# Edits to a minibinder against ribosomal protein uS9

The target was bacterial small ribosomal subunit protein uS9.

Target sequence: MAAKETTYVEGIGRRKTASARVRLTPAKETIITVNDKPMTEYFRNLGDQKVLTAVLDTADAGIEHYTITVHVKGSGIAAQADAIRLGIARALVKEKATRRGVLKAAGYLERDQRSVERKKPGLRKARKRPAWSKR

Starting binder: QDEGLSEEEKRENIVEQYYYLLRLLRDDEDSDEGERLIDAAMERINATLKRYGIVGSDEEFDEADRRLDQ

Here is the predicted structure of the unmutated complex.
């Protein structure tokens, strides 16, 4: 029970009109609660659940676990999931700044995930031959 | 002079700080400067909550969000 909730890292994300406030606390296993409900009850679609966990997997250079609590409002379920993803990413970077590079490269620190999430695996190679520099 | 802030005034200050942060998130392009501003705004909100002794700020966050969507 813990009336003393003293140590958490907060991140806030927004997608369209959906706004999410995310709080991370170190824990022995990762538990995600959204609006006082387990994530799997709040987001019934497995795809939406994966939106939230993908950012943790990307930052999983460490084996850290967290109790993650989310307060989210606005828009529809998909936008809410995107907002939460951004909030989690921001909180993870605040906890350990070295995560910024990998999370930014994956696009989790951008407000418009569509431009990154929809890109194919060959994105980095799409612009490499600078015709401009051969001479 | 404002010697002590009423509870309502304290809550309004929190709403305004959340509003500023949410506006940065809506309007900010992906940039290092934007990230620094967002980090500073979050730290300011946390410091203000501690100074006011406020634990729950869900209503203030929701009000700021409503104002942003107007």
């Amino acid at each position: 029970m813990a009336a003393k909730e003293t140590t958490y890292v907060e991140g806030i994300g927004r997608r369209k009109t959906a706004s999410a406030r995310v709080r991370l606390t170190p824990a022995k296993e990762t538990i995600i609660t959204v609006n006082d409900k387990p994530m799997t009850e709040y987001f019934r679609n497995l795809g939406d659940q994966k939106v939230l966990t993908a950012v943790l997997d990307t930052a999983d250079a460490g084996i850290e676990h967290y109790t993650i609590t989310v307060h989210v409002k606005g828009s529809g379920i998909a936008a809410q999931a995107d907002a939460i993803r951004l909030g989690i990413a921001r909180a993870l970077v605040k906890e350990k700044a070295t995560r910024r590079g990998v999370l930014k490269a994956a696009g989790y620190l951008e407000r418009d995930q569509r431009s990154v999430e929809r890109k194919k695996p060959g994105l980095r190679k799409a612009r490499k031959r600078p015709a401009w520099s051969k001479r | 002079q404002d010697e002590g802030l009423s509870e309502e005034e304290k809550r309004e200050n929190i709403v305004e700080q959340y509003y500023y942060l949410l506006r940065l998130l809506r309007d900010d392009e992906d940039s290092d400067e934007g990230e620094r501003l967002i980090d500073a705004a979050m730290e300011r909100i946390n410091a203000t909550l501690k100074r006011y002794g406020i634990v729950g700020s869900d209503e203030e966050f929701d009000e700021a969000d409503r104002r942003l969507d107007q």

All structures and effects on binding below were computed, not measured, and reflect how favorably each modelled interface was judged.

## Trial 1: D30T

Binder Asp30, in a loop, lay against the like-charged target Glu110. D30T gave a large predicted loss, and the starting design remained the current lead. The variant could not be placed reliably. The contacts did not explain this, since removing a repulsion would ordinarily help.

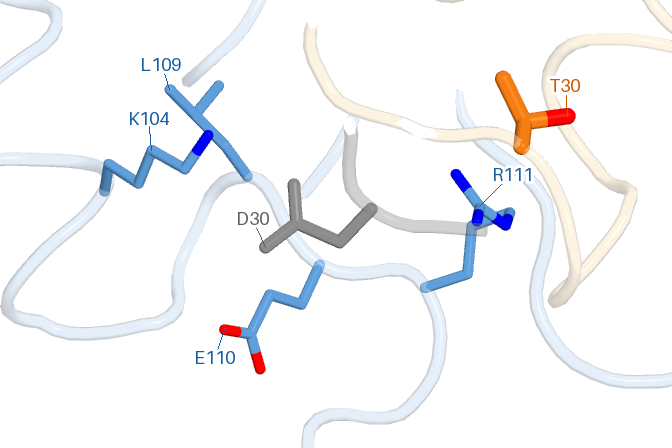
D30T near target Glu110 and Arg111, with the old side chain gray, the new one orange and target residues blue. Throughout, dashed lines are the polar contacts of just the one model drawn; the text counts only contacts that most of the models share.

## Trial 2: L25I + S57E + D65K

Binder Leu25 rested on target Ile12 and Arg14, Ser57 hydrogen-bonded to target Arg21, and Asp65 paired with target Arg14. Together the edits were expected to reduce affinity sharply, and no dependable complex emerged. A lysine facing Arg14 may have been repelled, although no edit was isolated.

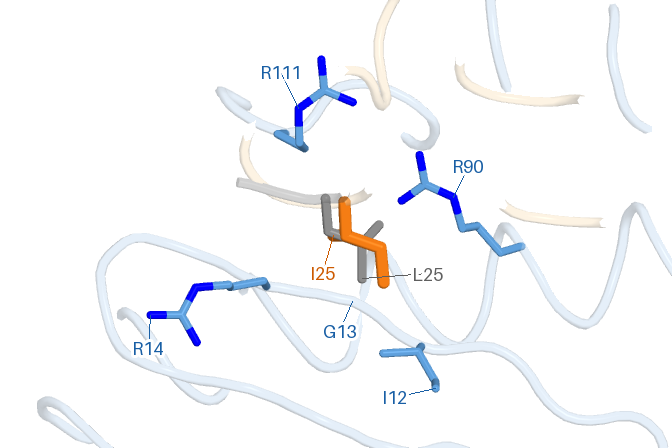
L25I beside target Ile12, Arg14 and Arg111.

## Trial 3: N13I + L25M + D28N

Binder Asn13 had no persistent target contact, Leu25 lay on target Ile12 and Arg14, and Asp28 made a backbone hydrogen bond with target Arg111. The variant ranked far higher and became the current lead.

Ile13 stayed off the interface, Asn28 kept the backbone bond, and Met25 additionally reached target Gly13. Binder Glu35, Asn46 and Leu49 picked up target Lys104, Lys94 and Tyr8, respectively, while Ile38 loosened from target Arg90. Flexible methionine may have fitted this surface better, but the gain belonged to the edits jointly.

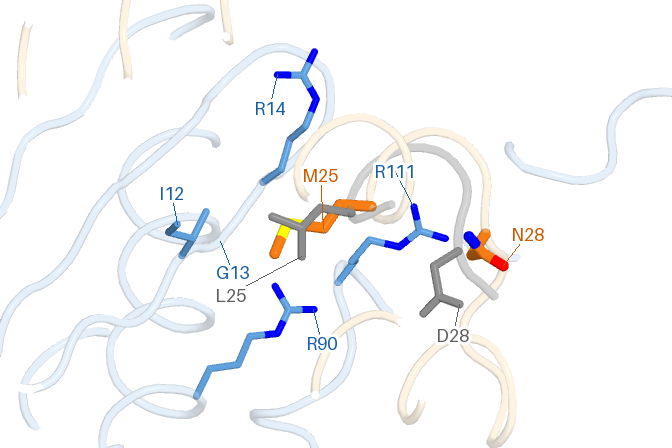
L25M + D28N with target Ile12, Gly13, Arg14 and Arg111.

## Trial 4: F61D

Binder Phe61, in helix 3, covered target Ile12, Ser19, Ala20, Arg21 and His71. F61D was computed to be highly unfavorable, leaving the binder's position uncertain. A small charged group probably could not replace the ring's broad nonpolar contact.

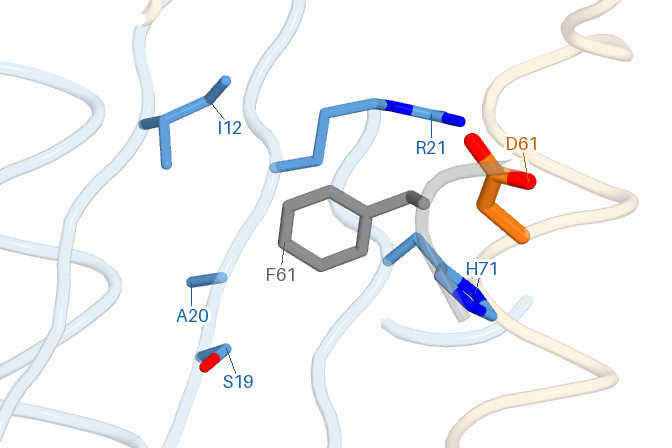
F61D against target Ile12, Ser19, Arg21 and His71.

## Trial 5: Y18F + D62N + D65Y

Binder Tyr18 hydrogen-bonded to target Glu10, while Asp62 and Asp65 formed salt bridges with target Lys73 and Arg14, respectively. This combination ranked far lower and yielded no trustworthy structure. Each edit removed a hydroxyl or charge used in a polar contact, so any of them could have contributed.

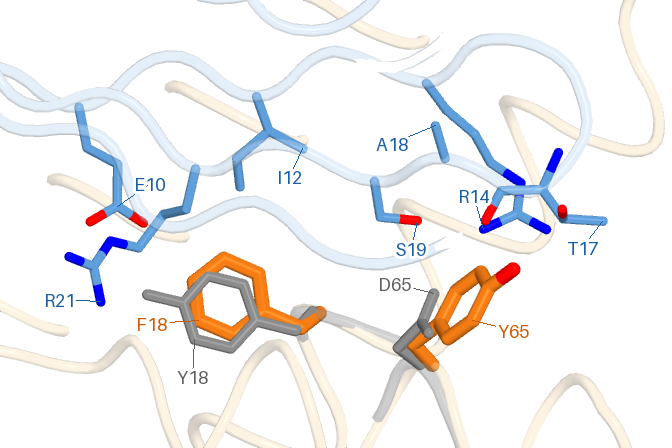
Y18F + D65Y near target Glu10, Arg14 and Ser19.

## Trial 6: E43D

Binder Glu43, in helix 2, lay against target Lys94 and formed a salt bridge with it. E43D was expected to enhance affinity and was carried forward. Asp43 kept both interactions. Binder Asp39 gained a salt bridge and a backbone hydrogen bond with Lys94, while Asn46 let go of it. The shorter acid may have drawn the lysine within reach of both aspartates.

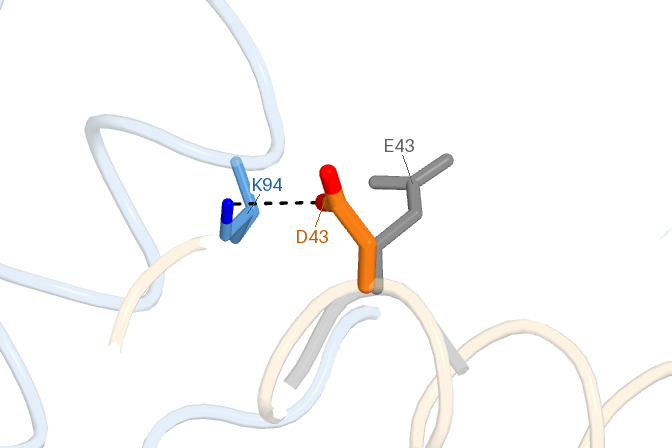
E43D beside target Lys94.

## Trial 7: I38R

Binder Ile38 only grazed target Arg90. With I38R the design was expected to be a much weaker binder, and its placement was unresolved. A long, positive side chain next to Arg90 plausibly brought repulsion or crowding.

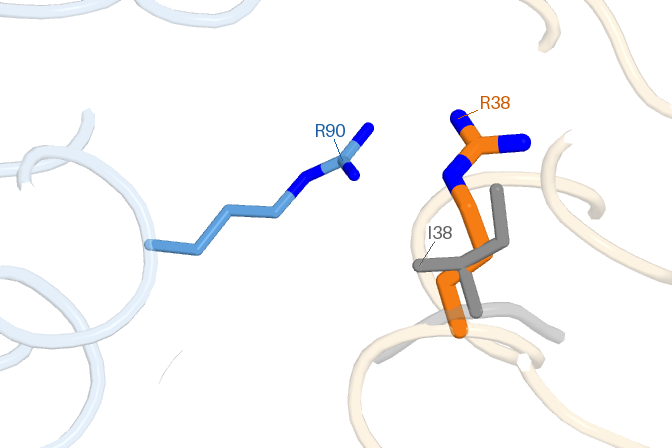
I38R beside target Arg90.

## Trial 8: Y18F

Binder Tyr18, in helix 1, rested on target Glu10 and Ile12 and hydrogen-bonded to Glu10. On its own, Y18F produced a large predicted loss. Phe18 lay on target Ile12 and Arg21 instead. Binder Asn46 and Leu49 lost target Glu10 and Tyr8, although Asp58 gained a salt bridge with target Arg23. The hydroxyl apparently helped hold the binder along the strand bearing Glu10.

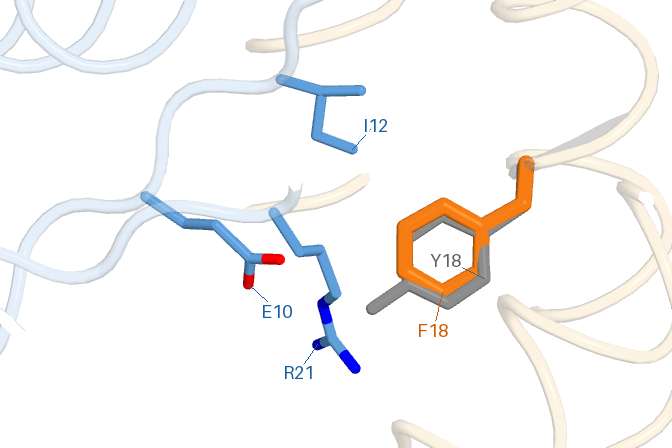
Y18F with target Glu10, Ile12 and Arg21.

## Trial 9: L21A

Binder Leu21, also in helix 1, leaned on target Ile12. L21A was computed to be favorable and joined the current lead.

Ala21 made no lasting target contact, but binder Leu22 now met target Arg14 and Glu29 met target Arg111. Binder Asn28 lost its bond to Arg111, and Asp30 approached the like-charged target Glu110. Removing bulk may have let the helix and following loop settle better.

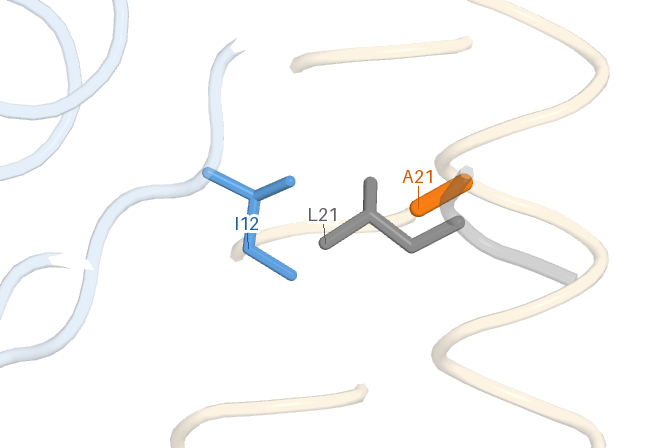
L21A beside target Ile12.

## Trial 10: I54E

Binder Ile54, in a loop, made a backbone hydrogen bond with target Tyr8. The I54E variant ranked far lower. The binder shifted, Glu54 found no stable partner, and binder Leu49, Val55 and Ser57 lost contacts with target Tyr8, Arg23 and Arg21, respectively. Because the original bond used the backbone, the nonpolar side chain may have served to position the loop.

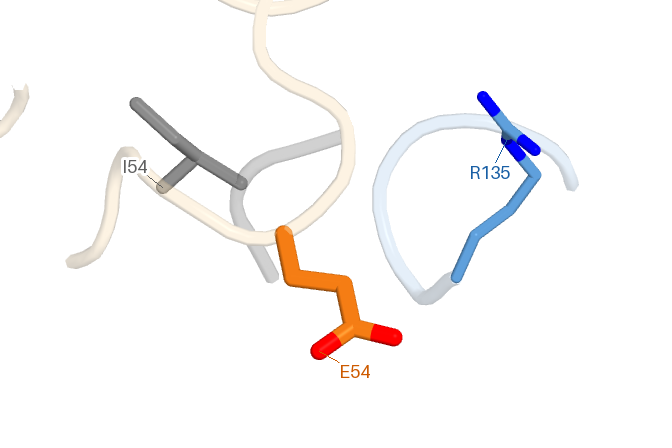
I54E with target Arg135.

## Trial 11: N28H + D30E + F61L

Binder Asn28 had no regular partner, Asp30 now formed a salt bridge with target Arg111, and Phe61 covered the patch around target Ile12 and His71. A large loss was predicted for the combination. The binder moved: His28 met target Tyr108, Glu30 disengaged, and Leu61 lay on target Leu123 and Arg124. Loss of the aromatic anchor was one possible cause.

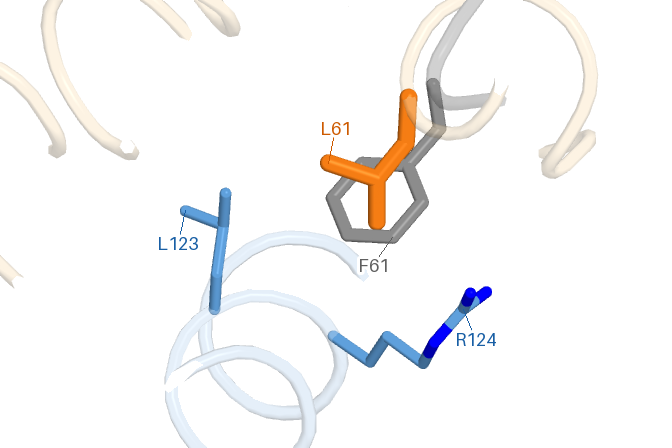
F61L with target Leu123 and Arg124.

## Trial 12: R26K

Binder Arg26 made a backbone hydrogen bond with target Arg111. R26K left predicted affinity essentially unchanged and was not retained. Lys26 only brushed target Arg14 and Arg111, and binder Glu29 no longer lay against Arg111, suggesting that these contacts mattered little.

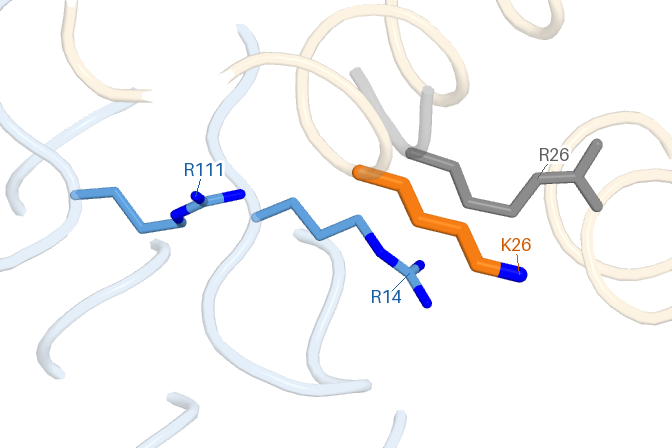
R26K near target Arg14 and Arg111.

## Trial 13: F61Y

The ring of binder Phe61 spanned target Ile12, Ser19, Ala20, Arg21 and His71. F61Y was expected to reduce affinity. Tyr61 kept much of that packing and hydrogen-bonded to Ser19, but lost Ala20. Binder Leu22 also lost target Arg14, and Met25 lost target Gly13 and Arg90. Making room for the hydroxyl may have cost more than its bond returned.

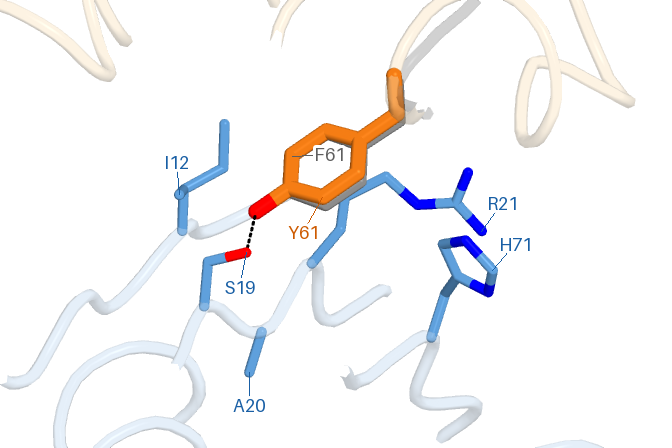
F61Y against target Ile12, Ser19, Ala20, Arg21 and His71.

## Trial 14: D43A + L49F + S57G

Binder Asp43 paired with target Lys94, Leu49 rested on target Tyr8 and Glu10, and Ser57 hydrogen-bonded to target Arg21 and Arg23. These edits were computed to be strongly unfavorable. Phe49 kept only Tyr8, and Gly57 only a backbone bond to Arg21. Both binder salt bridges to Lys94, from positions 39 and 43, disappeared, which may account for part of the loss.

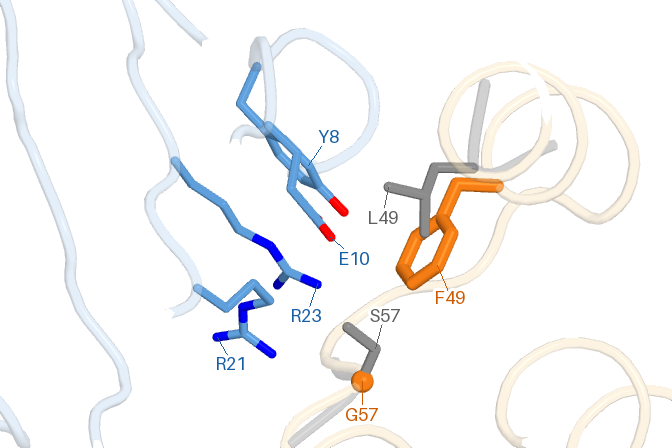
L49F + S57G with target Tyr8, Glu10, Arg21 and Arg23.

## Trial 15: E29K + D39N + M42L

Binder Glu29 paired with target Arg90, Asp39 paired with target Lys94 and Arg100, and Met42 lay across target Gly11, Ile12 and Lys94. The result was expected to be a far weaker binder. Lys29 disengaged, Asn39 merely touched Lys94, and Leu42 kept only Ile12. Lost charge pairing and reduced packing could both have contributed.

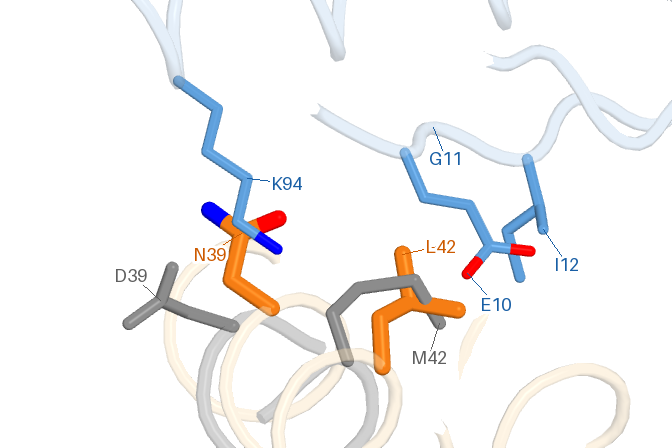
D39N + M42L with target Gly11, Ile12 and Lys94.

## Trial 16: M42I

Binder Met42 reached from helix 2 to target Gly11, Ile12 and Lys94. M42I brought a large predicted loss, with no reliable binding mode. The shorter, branched isoleucine probably could not follow methionine's path to the target strand.

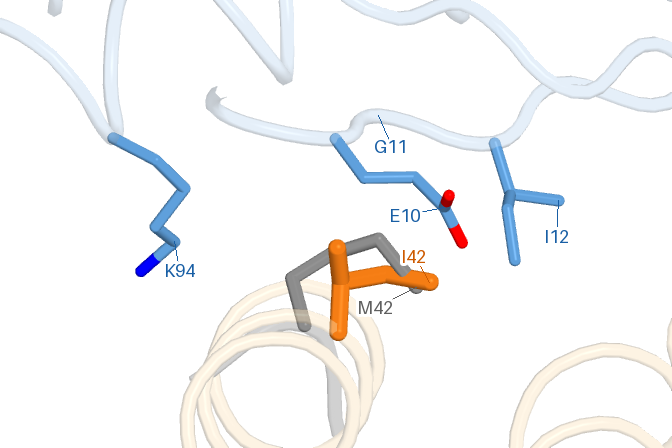
M42I near target Gly11, Ile12 and Lys94.

## Trial 17: F61L

The substitution of binder Phe61, over target Ile12, Arg21 and His71, was now made alone. F61L ranked far lower and could not be positioned with confidence. Nonpolar character was apparently insufficient without the flat ring, so this edit could have accounted for the result of trial 11.

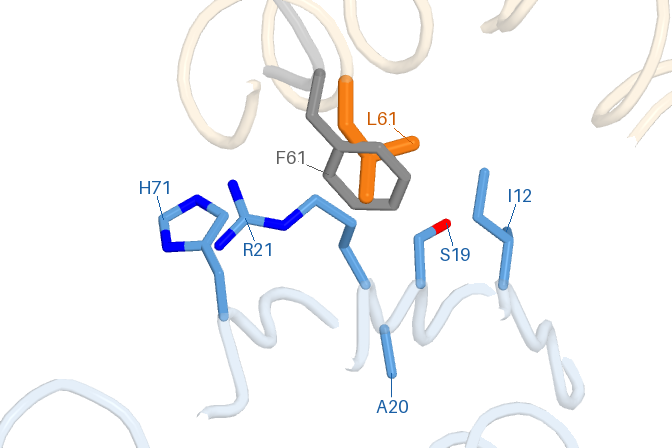
F61L against target Ile12, Ser19, Arg21 and His71.

## Trial 18: Y20I

Binder Tyr20 had no sustained contact with the target. Y20I was computed to be roughly neutral and was not kept. Ile20 likewise stayed off the interface, which probably explained the tolerance, and binder Asp30 moved away from target Glu110.

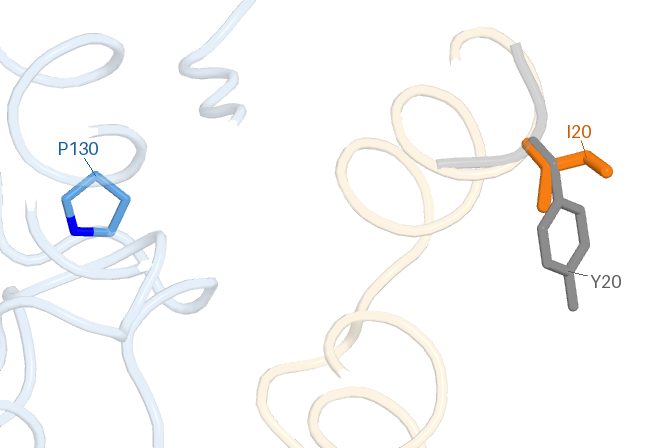
Y20I with target Pro130.

## Final design

The best design came from trial 9 and carried N13I + L21A + L25M + D28N + E43D. Its interface was modelled with confidence, and it was expected to be a much stronger binder than the start.

Final binder: QDEGLSEEEKREIIVEQYYYALRLMRDNEDSDEGERLIDAAMDRINATLKRYGIVGSDEEFDEADRRLDQ

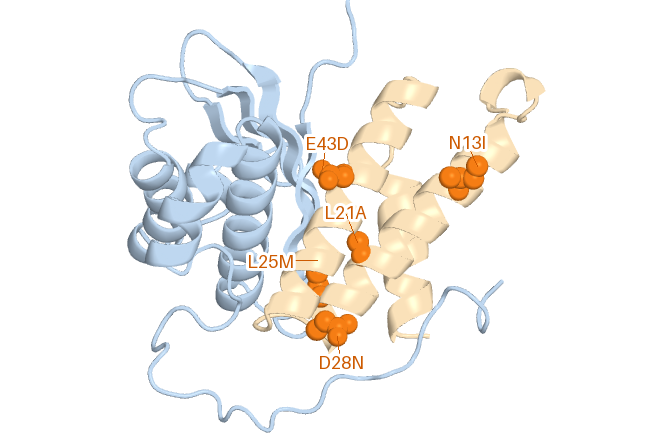
The final complex, with the target pale blue, the binder pale orange and side chains differing from the start as orange spheres.

## What the predictions favored

The predictions favored close packing around target Ile12, supplied by binder Tyr18, Met25, Met42 and Phe61. Position 61 needed phenylalanine, with tyrosine ranking lower and leucine and aspartate far lower. Position 18 needed the hydroxyl that reached target Glu10, and position 42 preferred methionine to isoleucine. Alanine was better than leucine at position 21, while Met25 was supported only as part of a combination.

Around this core, binder acids met the target's basic residues: Asp39 and Asp43 at Lys94, Glu29 at Arg90, Asp30 at Arg111, Glu35 at Lys104, Asp58 at Arg21, Asp62 at Lys73, and Asp65 and Asp69 at Arg14. Aspartate outranked glutamate at position 43. Every variant that removed one of these charges fared much worse, although most carried other edits too.

Binder positions 20 and 26 tolerated the substitutions tried. The predictions argued against positive charge near target Arg90, an acid in place of binder Ile54, and loss of binder Asp30, despite its like-charged neighbor on the target.